# Shaping a nanobody against cytokinin riboside 5'-monophosphate phosphoribohydrolase

Target sequence, from flowering plants: MHQRKAEMARHSDAFIALPGGYGTLEELLEVITWAQLGIHNKPVGLLNVDGYYNSLLAFIDKAVEDGFIQPYQRHIFVSAPNAKDLVQKLEVI

Starting nanobody: QLQLVESGGGLVQAGGSMRLSCAASRNIADYYVGWHRQAPGKQRELVAKIFRDSTNYADSVKGRFTISRDNTKNTVYLQMNSLKVEDTAVYYCAAYDYYKNELYWGQGTQVTVSS

The predicted pose of the binder on its target:
């Protein structure tokens, strides 16, 4: 089994989750939790190339609807289908 | 669907002041709103942003520019003081609706600072 390298892009302005597997999901959720705890104030982005993360986003939205995630916690991250659109959203939040 | 119209740009001497307005076609009280600018031959950059009572500024304009809003007029302002030649650019308003995950842009307004 080939292990896909987890991809979280980090720089001074934002954290960005690239398409990836279980390790990427773990890092994404960890970074979201850090933001909730006030450990960092950087925006968090999810690069949703070719709809790769559509099912994850739908699950998170259902968790908000069902009350497991508060609406303000959902605001911690944004998504976009390409890097240009994602950066534009990250800049204004 | 959301329309953003920037106004207030023009020619101003260095050291002068100018106020830009971004008028929205409907209520944007819960939107993230930013002012961006693009100088000739450069990439567009964030200048200032506002969400509810929270504001943030690029280092190059901090202390000189103030972003504010009037929700009764659906308008966001950028007060620009102590203007420099390097502030010359087209200024764009952007508004992000996080519920719909949609980012809207205005057409831009030209600001020219002469020495």
């Amino acid at each position: 089994m080939h292990q896909r390298k987890a991809e979280m892009a980090r720089h001074s302005d934002a954290f960005i989750a690239l398409p990836g597997g279980y390790g990427t999901l773990e890092e994404l959720l960890e970074v979201i939790t850090w933001a909730q705890l006030g450990i960092h104030n950087k925006p968090v982005g999810l690069l949703n190339v070719d709809g790769y993360y559509n099912s994850l986003l739908a699950f998170i939205d259902k968790a908000v609807e069902d009350g497991f995630i508060q609406p303000y916690q959902r605001h911690i991250f944004v998504s976009a289908p390409n890097a240009k659109d994602l950066v534009q959203k990250l800049e204004v939040i | 669907q959301l329309q953003l119209v920037e106004s207030g740009g023009g020619l101003v001497q260095a050291g002068g002041s100018m106020r830009l307005s971004c008028a929205a076609s409907r209520n944007i009280a819960d939107y993230y709103v930013g002012w961006h600018r693009q100088a000739p031959g450069k990439q567009r950059e964030l200048v200032a942003k506002i969400f509810r009572d929270s504001t943030n500024y690029a280092d190059s304009v901090k202390g000189r520019f103030t972003i504010s809003r009037d929700n009764t007029k659906n308008t966001v302002y950028l007060q620009m003081n102590s203007l420099k030649v390097e502030d010359t650019a087209v200024y764009y308003c952007a508004a992000y609706d996080y519920y719909k995950n949609e980012l809207y842009w205005g057409q831009g307004t030209q600001v020219t600072v002469s020495s």

The site on this enzyme includes helical residues His75, Ile76, Gln88, Lys89, Glu91 and Val92, strand residues Val78 and Ser79, and Ile93 in a loop. Numbering runs sequentially along each chain, without an antibody scheme.

From the nanobody's CDR3 loop, Tyr96 lies against target Val78, Lys89, Val92 and Ile93, while Asn101 hydrogen-bonds to target Ser79 and Lys89. CDR1, CDR2 and the framework also contribute.

All structures and binding changes here are computed predictions, not measurements. Each step modifies the reference, the best design so far, and is compared with it.

## Around the target's C-terminal end

What happens when the starting nanobody takes K49I/L103Y? Predicted binding is weaker. In the reference, CDR2's Lys49 hydrogen-bonds to the backbone of target Glu91 and Ile93, and CDR3's Leu103 rests against target Gln88 and Lys89. Isoleucine's side chain cannot make those bonds, but the variant has no reliable modelled position, and either substitution could be responsible.

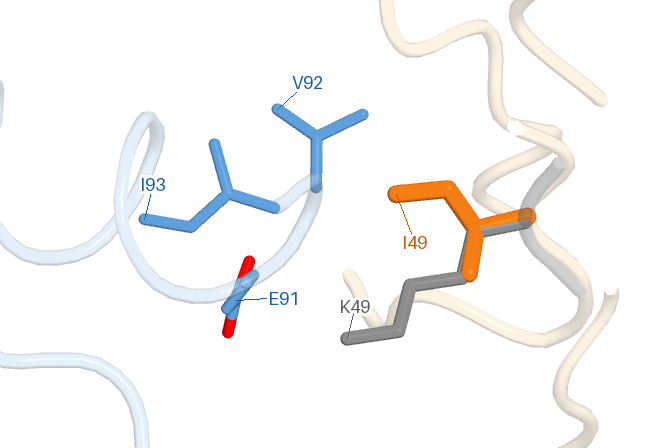
K49I is overlaid on the reference pose, with the old side chain gray, the new one orange, and target Glu91, Val92 and Ile93 blue. Throughout, dashed lines are the polar contacts of just the one model drawn; the text goes by what most predictions agree on, which may be fewer bonds.

How does a larger ring in CDR1, Y32W, fare? It is expected to hurt. Binder Tyr32 lies against target Val92 and Ile93. Tryptophan may fit this hydrophobic pair less well, though its own contacts are uncertain.

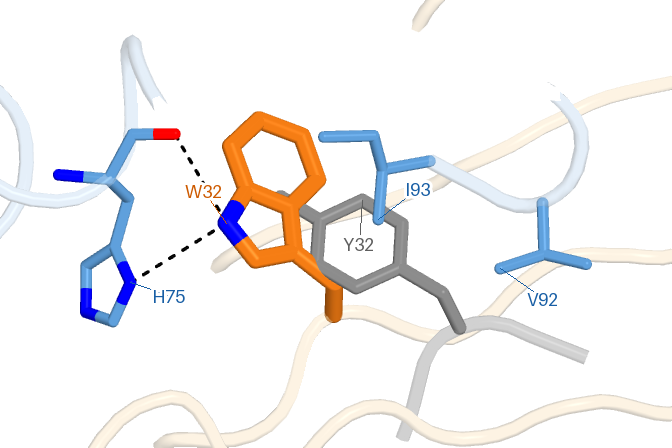
Y32W is shown with target His75, Val92 and Ile93.

## CDR3, from His75 to Lys89 of the target

What if Y99R exchanges a ring for a positive charge? Predicted binding is much stronger, and this variant becomes the reference. Both side chains only graze target His75, so local contacts do not explain the gain. Elsewhere, binder Arg44 gains a salt bridge to target Glu91, which suggests a shift in how the nanobody sits.

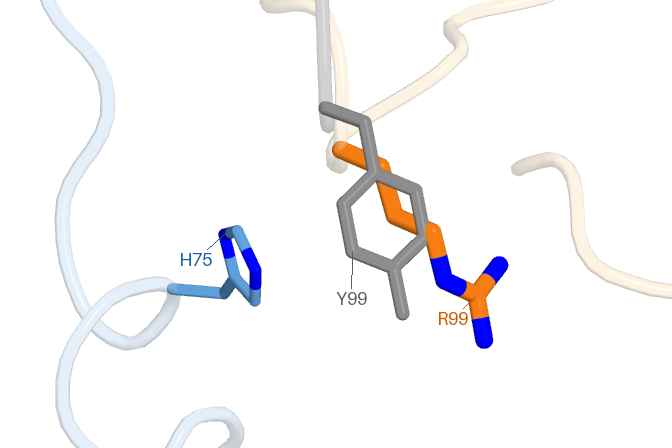
Y99R appears beside target His75.

With Arg99 carried forward, what does N101Y/L103V do? The variant is expected to be a much weaker binder. Binder Asn101 hydrogen-bonds to the backbone and side chain of target Ser79, and to Lys89. A bulky tyrosine probably cannot reproduce that network, while valine shortens the reach toward target Gln88 and Lys89. Both ideas are inferences, since the variant cannot be placed confidently.

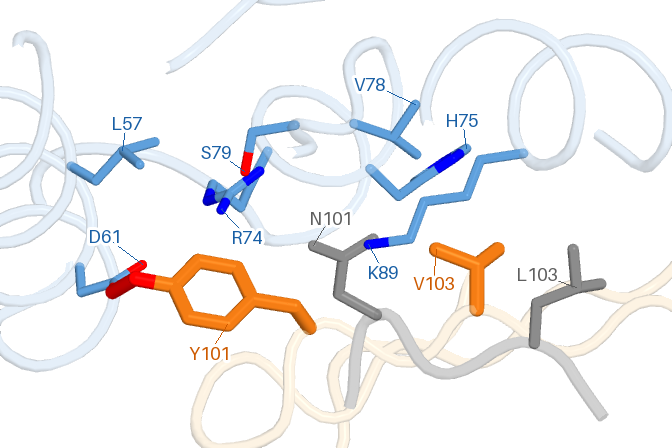
N101Y/L103V is shown with target residues including Val78, Ser79 and Lys89.

And if position 103 alone changes, with L103W? Predicted binding is far weaker. The binder's leucine lies against target Gln88 and Lys89, polar residues whose carbon stems can accommodate a nonpolar neighbour. Tryptophan may be too bulky here, although no dependable structure confirms it.

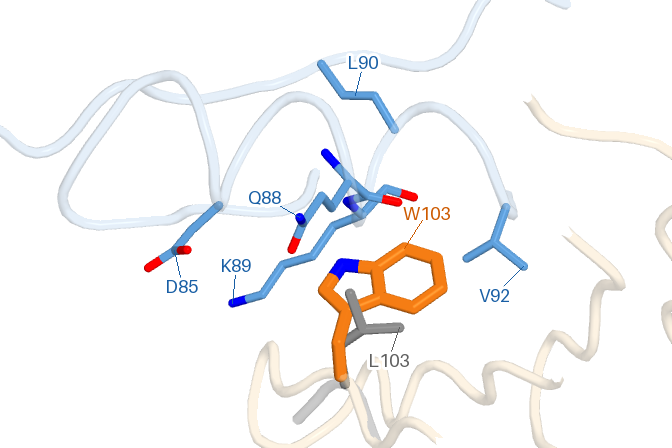
L103W is overlaid on the reference pose near target Gln88, Lys89 and Val92.

What follows from the small polar substitution Y98S? It is expected to hurt. Binder Tyr98 touches target His75 and hydrogen-bonds to it through its own backbone. Serine keeps the touch without the bond, and binder Arg44 loses its contacts with target Gln88 and Glu91. The larger side chain may help position the loop.

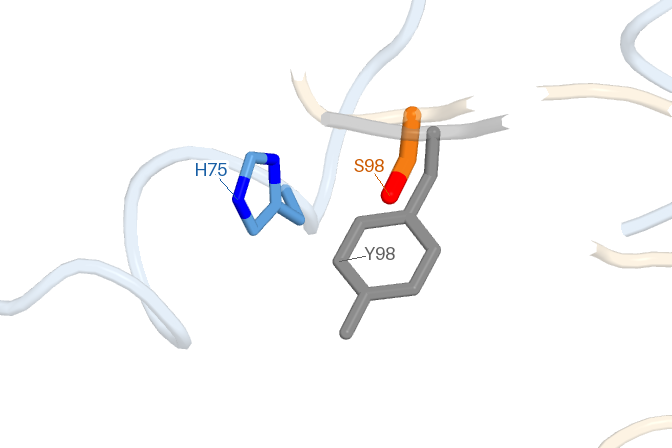
Y98S is drawn next to target His75.

How about Y96F/Y98R? Predicted binding is stronger, and both substitutions join Arg99 in the reference. Binder Phe96 keeps tyrosine's contacts with target Val78, Lys89, Val92 and Ile93. Binder Arg98 still lies against target His75, and trades the old hydrogen bond for bonds to the backbone of His75 and Ile76, a role suited to arginine's donor groups.

Binder Arg99 also settles against target His75 and binder Leu46 against target Glu91, while Arg44 lets go of the target. This step alone cannot divide the credit.

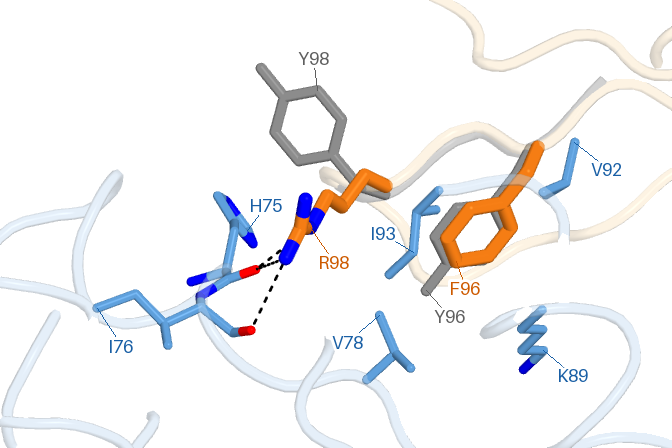
Y96F/Y98R is shown among target His75, Ile76, Val78, Lys89, Val92 and Ile93.

What does restoring the hydroxyl with F96Y do? The result is expected to be a weaker binder, so Phe96 stays. Both rings touch the same target residues, but this comparison isolates a preference for phenylalanine when Arg98 is present. Perhaps a hydroxyl is costly to bury in this largely nonpolar patch.

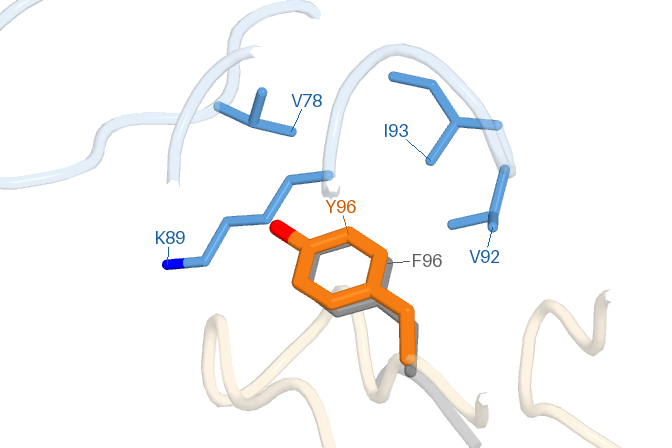
F96Y appears with target Val78, Lys89, Val92 and Ile93.

## The hydrogen-bonding positions

Suppose K49Y/R98L replaces two charged side chains: what then? Predicted binding is much weaker. In the reference, binder Lys49 bonds to the backbone of target Glu91, and binder Arg98 to that of target His75 and Ile76. Leucine has no side-chain donor and tyrosine presents its donor differently, so both attachments may suffer, though the new arrangement is unresolved.

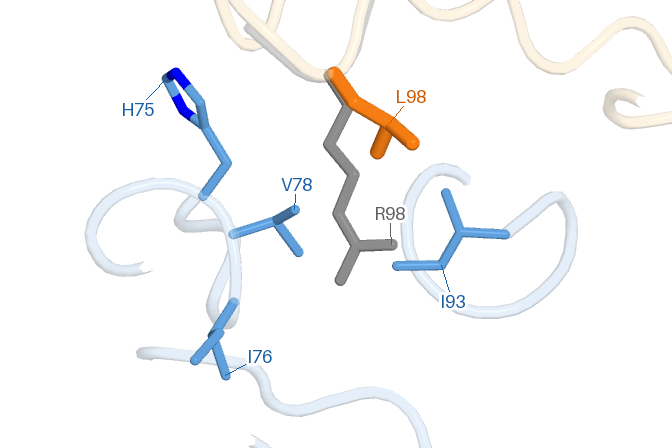
R98L is overlaid on the reference pose near target His75, Ile76, Val78 and Ile93.

How do the small polar residues of R98S/N101T compare? They are expected to hurt greatly. Serine and threonine can form hydrogen bonds, but may lack arginine's reach toward the target backbone and asparagine's geometry at target Ser79 and Lys89. The modelled complex is too uncertain to tell.

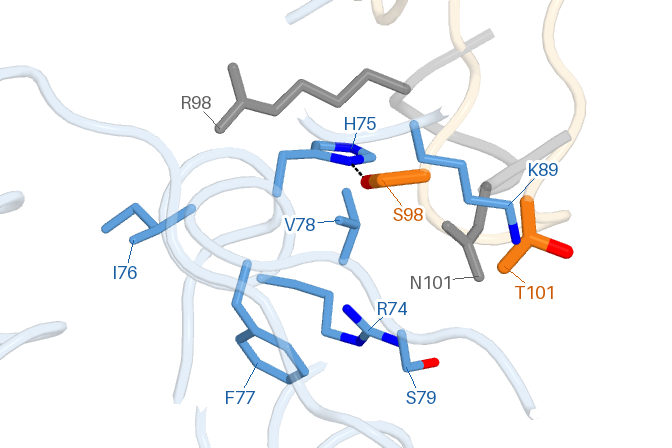
R98S/N101T is shown with target residues including His75, Ile76, Ser79 and Lys89.

## The loops surrounding target Val92

What comes of adding bulk with G34T/L103Y? Predicted binding is far weaker. Binder Gly34 hardly reaches target Val92, whereas both new side chains touch it, and Tyr103 retains the contacts with target Gln88 and Lys89. Binder Arg98 gains contact with target Ile93, but framework Trp105 leaves target Gln88. The added bulk may unsettle the fit, so new contacts need not mean improvement.

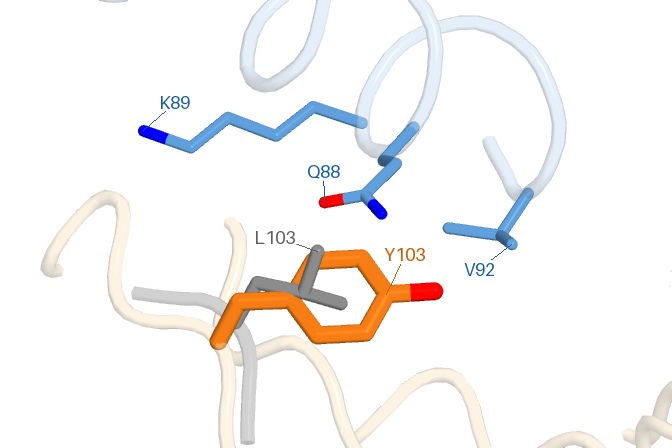
L103Y is drawn with target Gln88, Lys89 and Val92.

What if CDR1 takes the aliphatic pair Y32I/G34M? This is expected to be a much weaker binder. It removes the ring that meets target Val92 and Ile93 and puts a long side chain where there was none. Lost contact and crowding are both plausible, with no trustworthy placement to distinguish them.

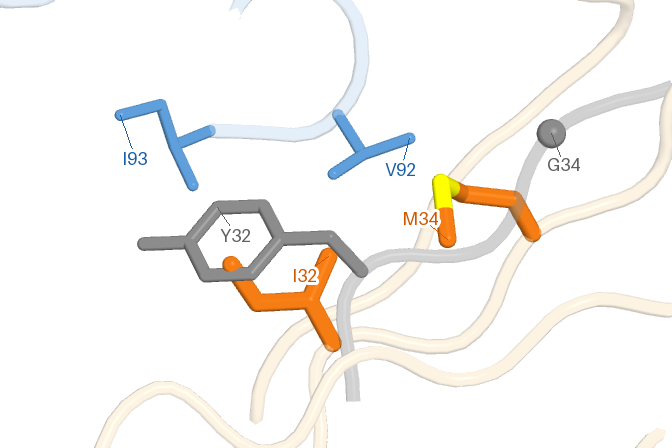
Y32I/G34M appears beside target Val92 and Ile93.

Where does Y32F/R98L lead? Predicted binding is weaker. Binder Phe32 preserves the contacts with target Val92 and Ile93. Binder Leu98 still touches target His75 but lacks arginine's bonds to the target backbone. Their loss is the likelier cause, although neither substitution is tested alone.

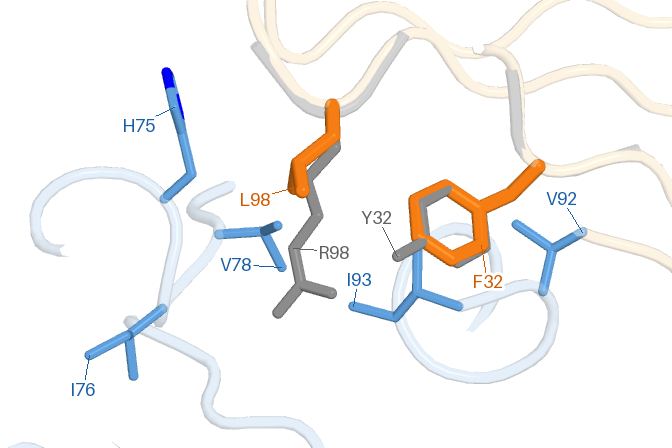
Y32F/R98L is shown with target His75, Ile76, Val78, Val92 and Ile93.

And what about Y32L/K49N? It is expected to hurt substantially. Binder Leu32 keeps target Ile93 but loses Val92, while the shorter Asn49 only brushes those residues and lacks lysine's bond to target Glu91.

The changes spread: binder His36 and Leu103 meet target Val92, and binder Arg44 regains its salt bridge to target Glu91. Meanwhile, binder Leu46 and Trp105 lose their contacts, and Arg98 loses its bond to target Ile76. That salt bridge apparently cannot compensate.

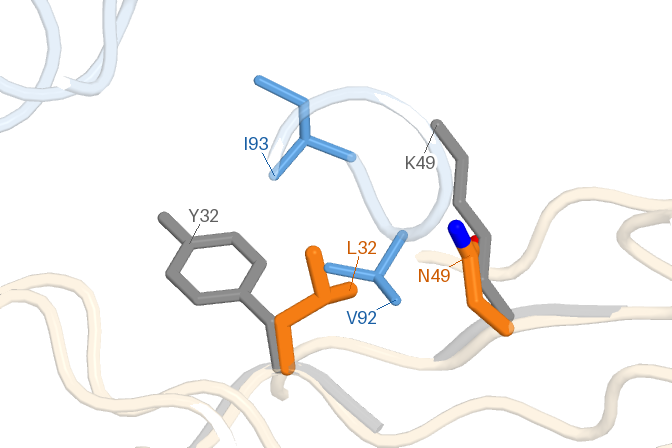
Y32L/K49N is shown near target Val92 and Ile93, with the reference binder overlaid on the new pose.

## CDR3 and CDR2 across the site

How does the nanobody respond to F96V/R99K? Predicted binding is much weaker. Valine is hydrophobic but probably too small to span the target patch from Val78 to Ile93 as phenylalanine does. Lysine keeps the charge near target His75 but lacks arginine's flat end group. Either could matter, and the variant's contacts cannot be assigned reliably.

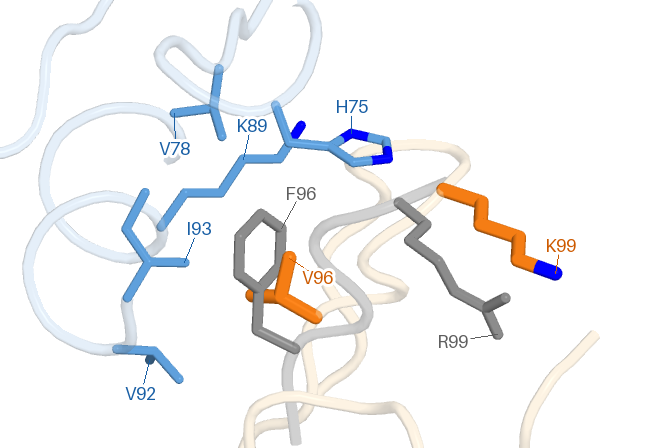
F96V/R99K appears among target His75, Val78, Lys89, Val92 and Ile93.

What do the rings of K49Y/R98H bring? The variant is expected to be a far weaker binder. Both can hydrogen-bond, yet they may not reach the target backbone at Glu91, His75 and Ile76 as flexible lysine and arginine do. With the bound arrangement uncertain, this remains an inference.

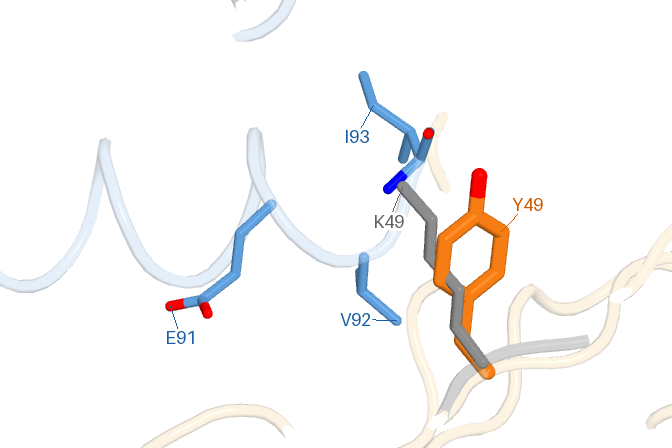
K49Y is overlaid on the reference pose beside target Glu91, Val92 and Ile93.

## The whole interface

The best design carries Y96F/Y98R/Y99R. Its predicted binding is much stronger than that of the starting nanobody, and its interface is modelled with moderate confidence.

Its sequence is: QLQLVESGGGLVQAGGSMRLSCAASRNIADYYVGWHRQAPGKQRELVAKIFRDSTNYADSVKGRFTISRDNTKNTVYLQMNSLKVEDTAVYYCAAFDRRKNELYWGQGTQVTVSS

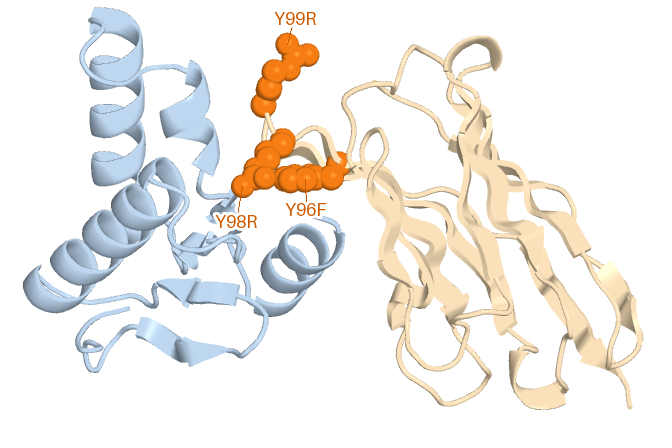
The final complex shows the target in pale blue and the binder in pale orange, with the Y96F/Y98R/Y99R side chains as orange spheres.

So what does this target want from a binder? The predictions favor aromatic cover for its nonpolar patch: binder Phe96 over target Val78, Val92 and Ile93, with binder Tyr32 alongside. Around that patch, they favor side chains that hydrogen-bond to the target backbone, with binder Lys49 reaching Glu91, Arg98 reaching His75 and Ile76, and Asn101 reaching Ser79. Arginine is preferred to tyrosine at binder position 99. Binder Leu103, Trp105 and Leu46 complete the contact along the target helix from Gln88 to Glu91.

The predictions argue against tryptophan at binder positions 32 and 103, tyrosine at 96 and serine at 98. Less directly, because the evidence comes from paired substitutions, they also favor leaving Gly34 small, keeping rings at 32 and 96, and retaining Lys49 and Asn101.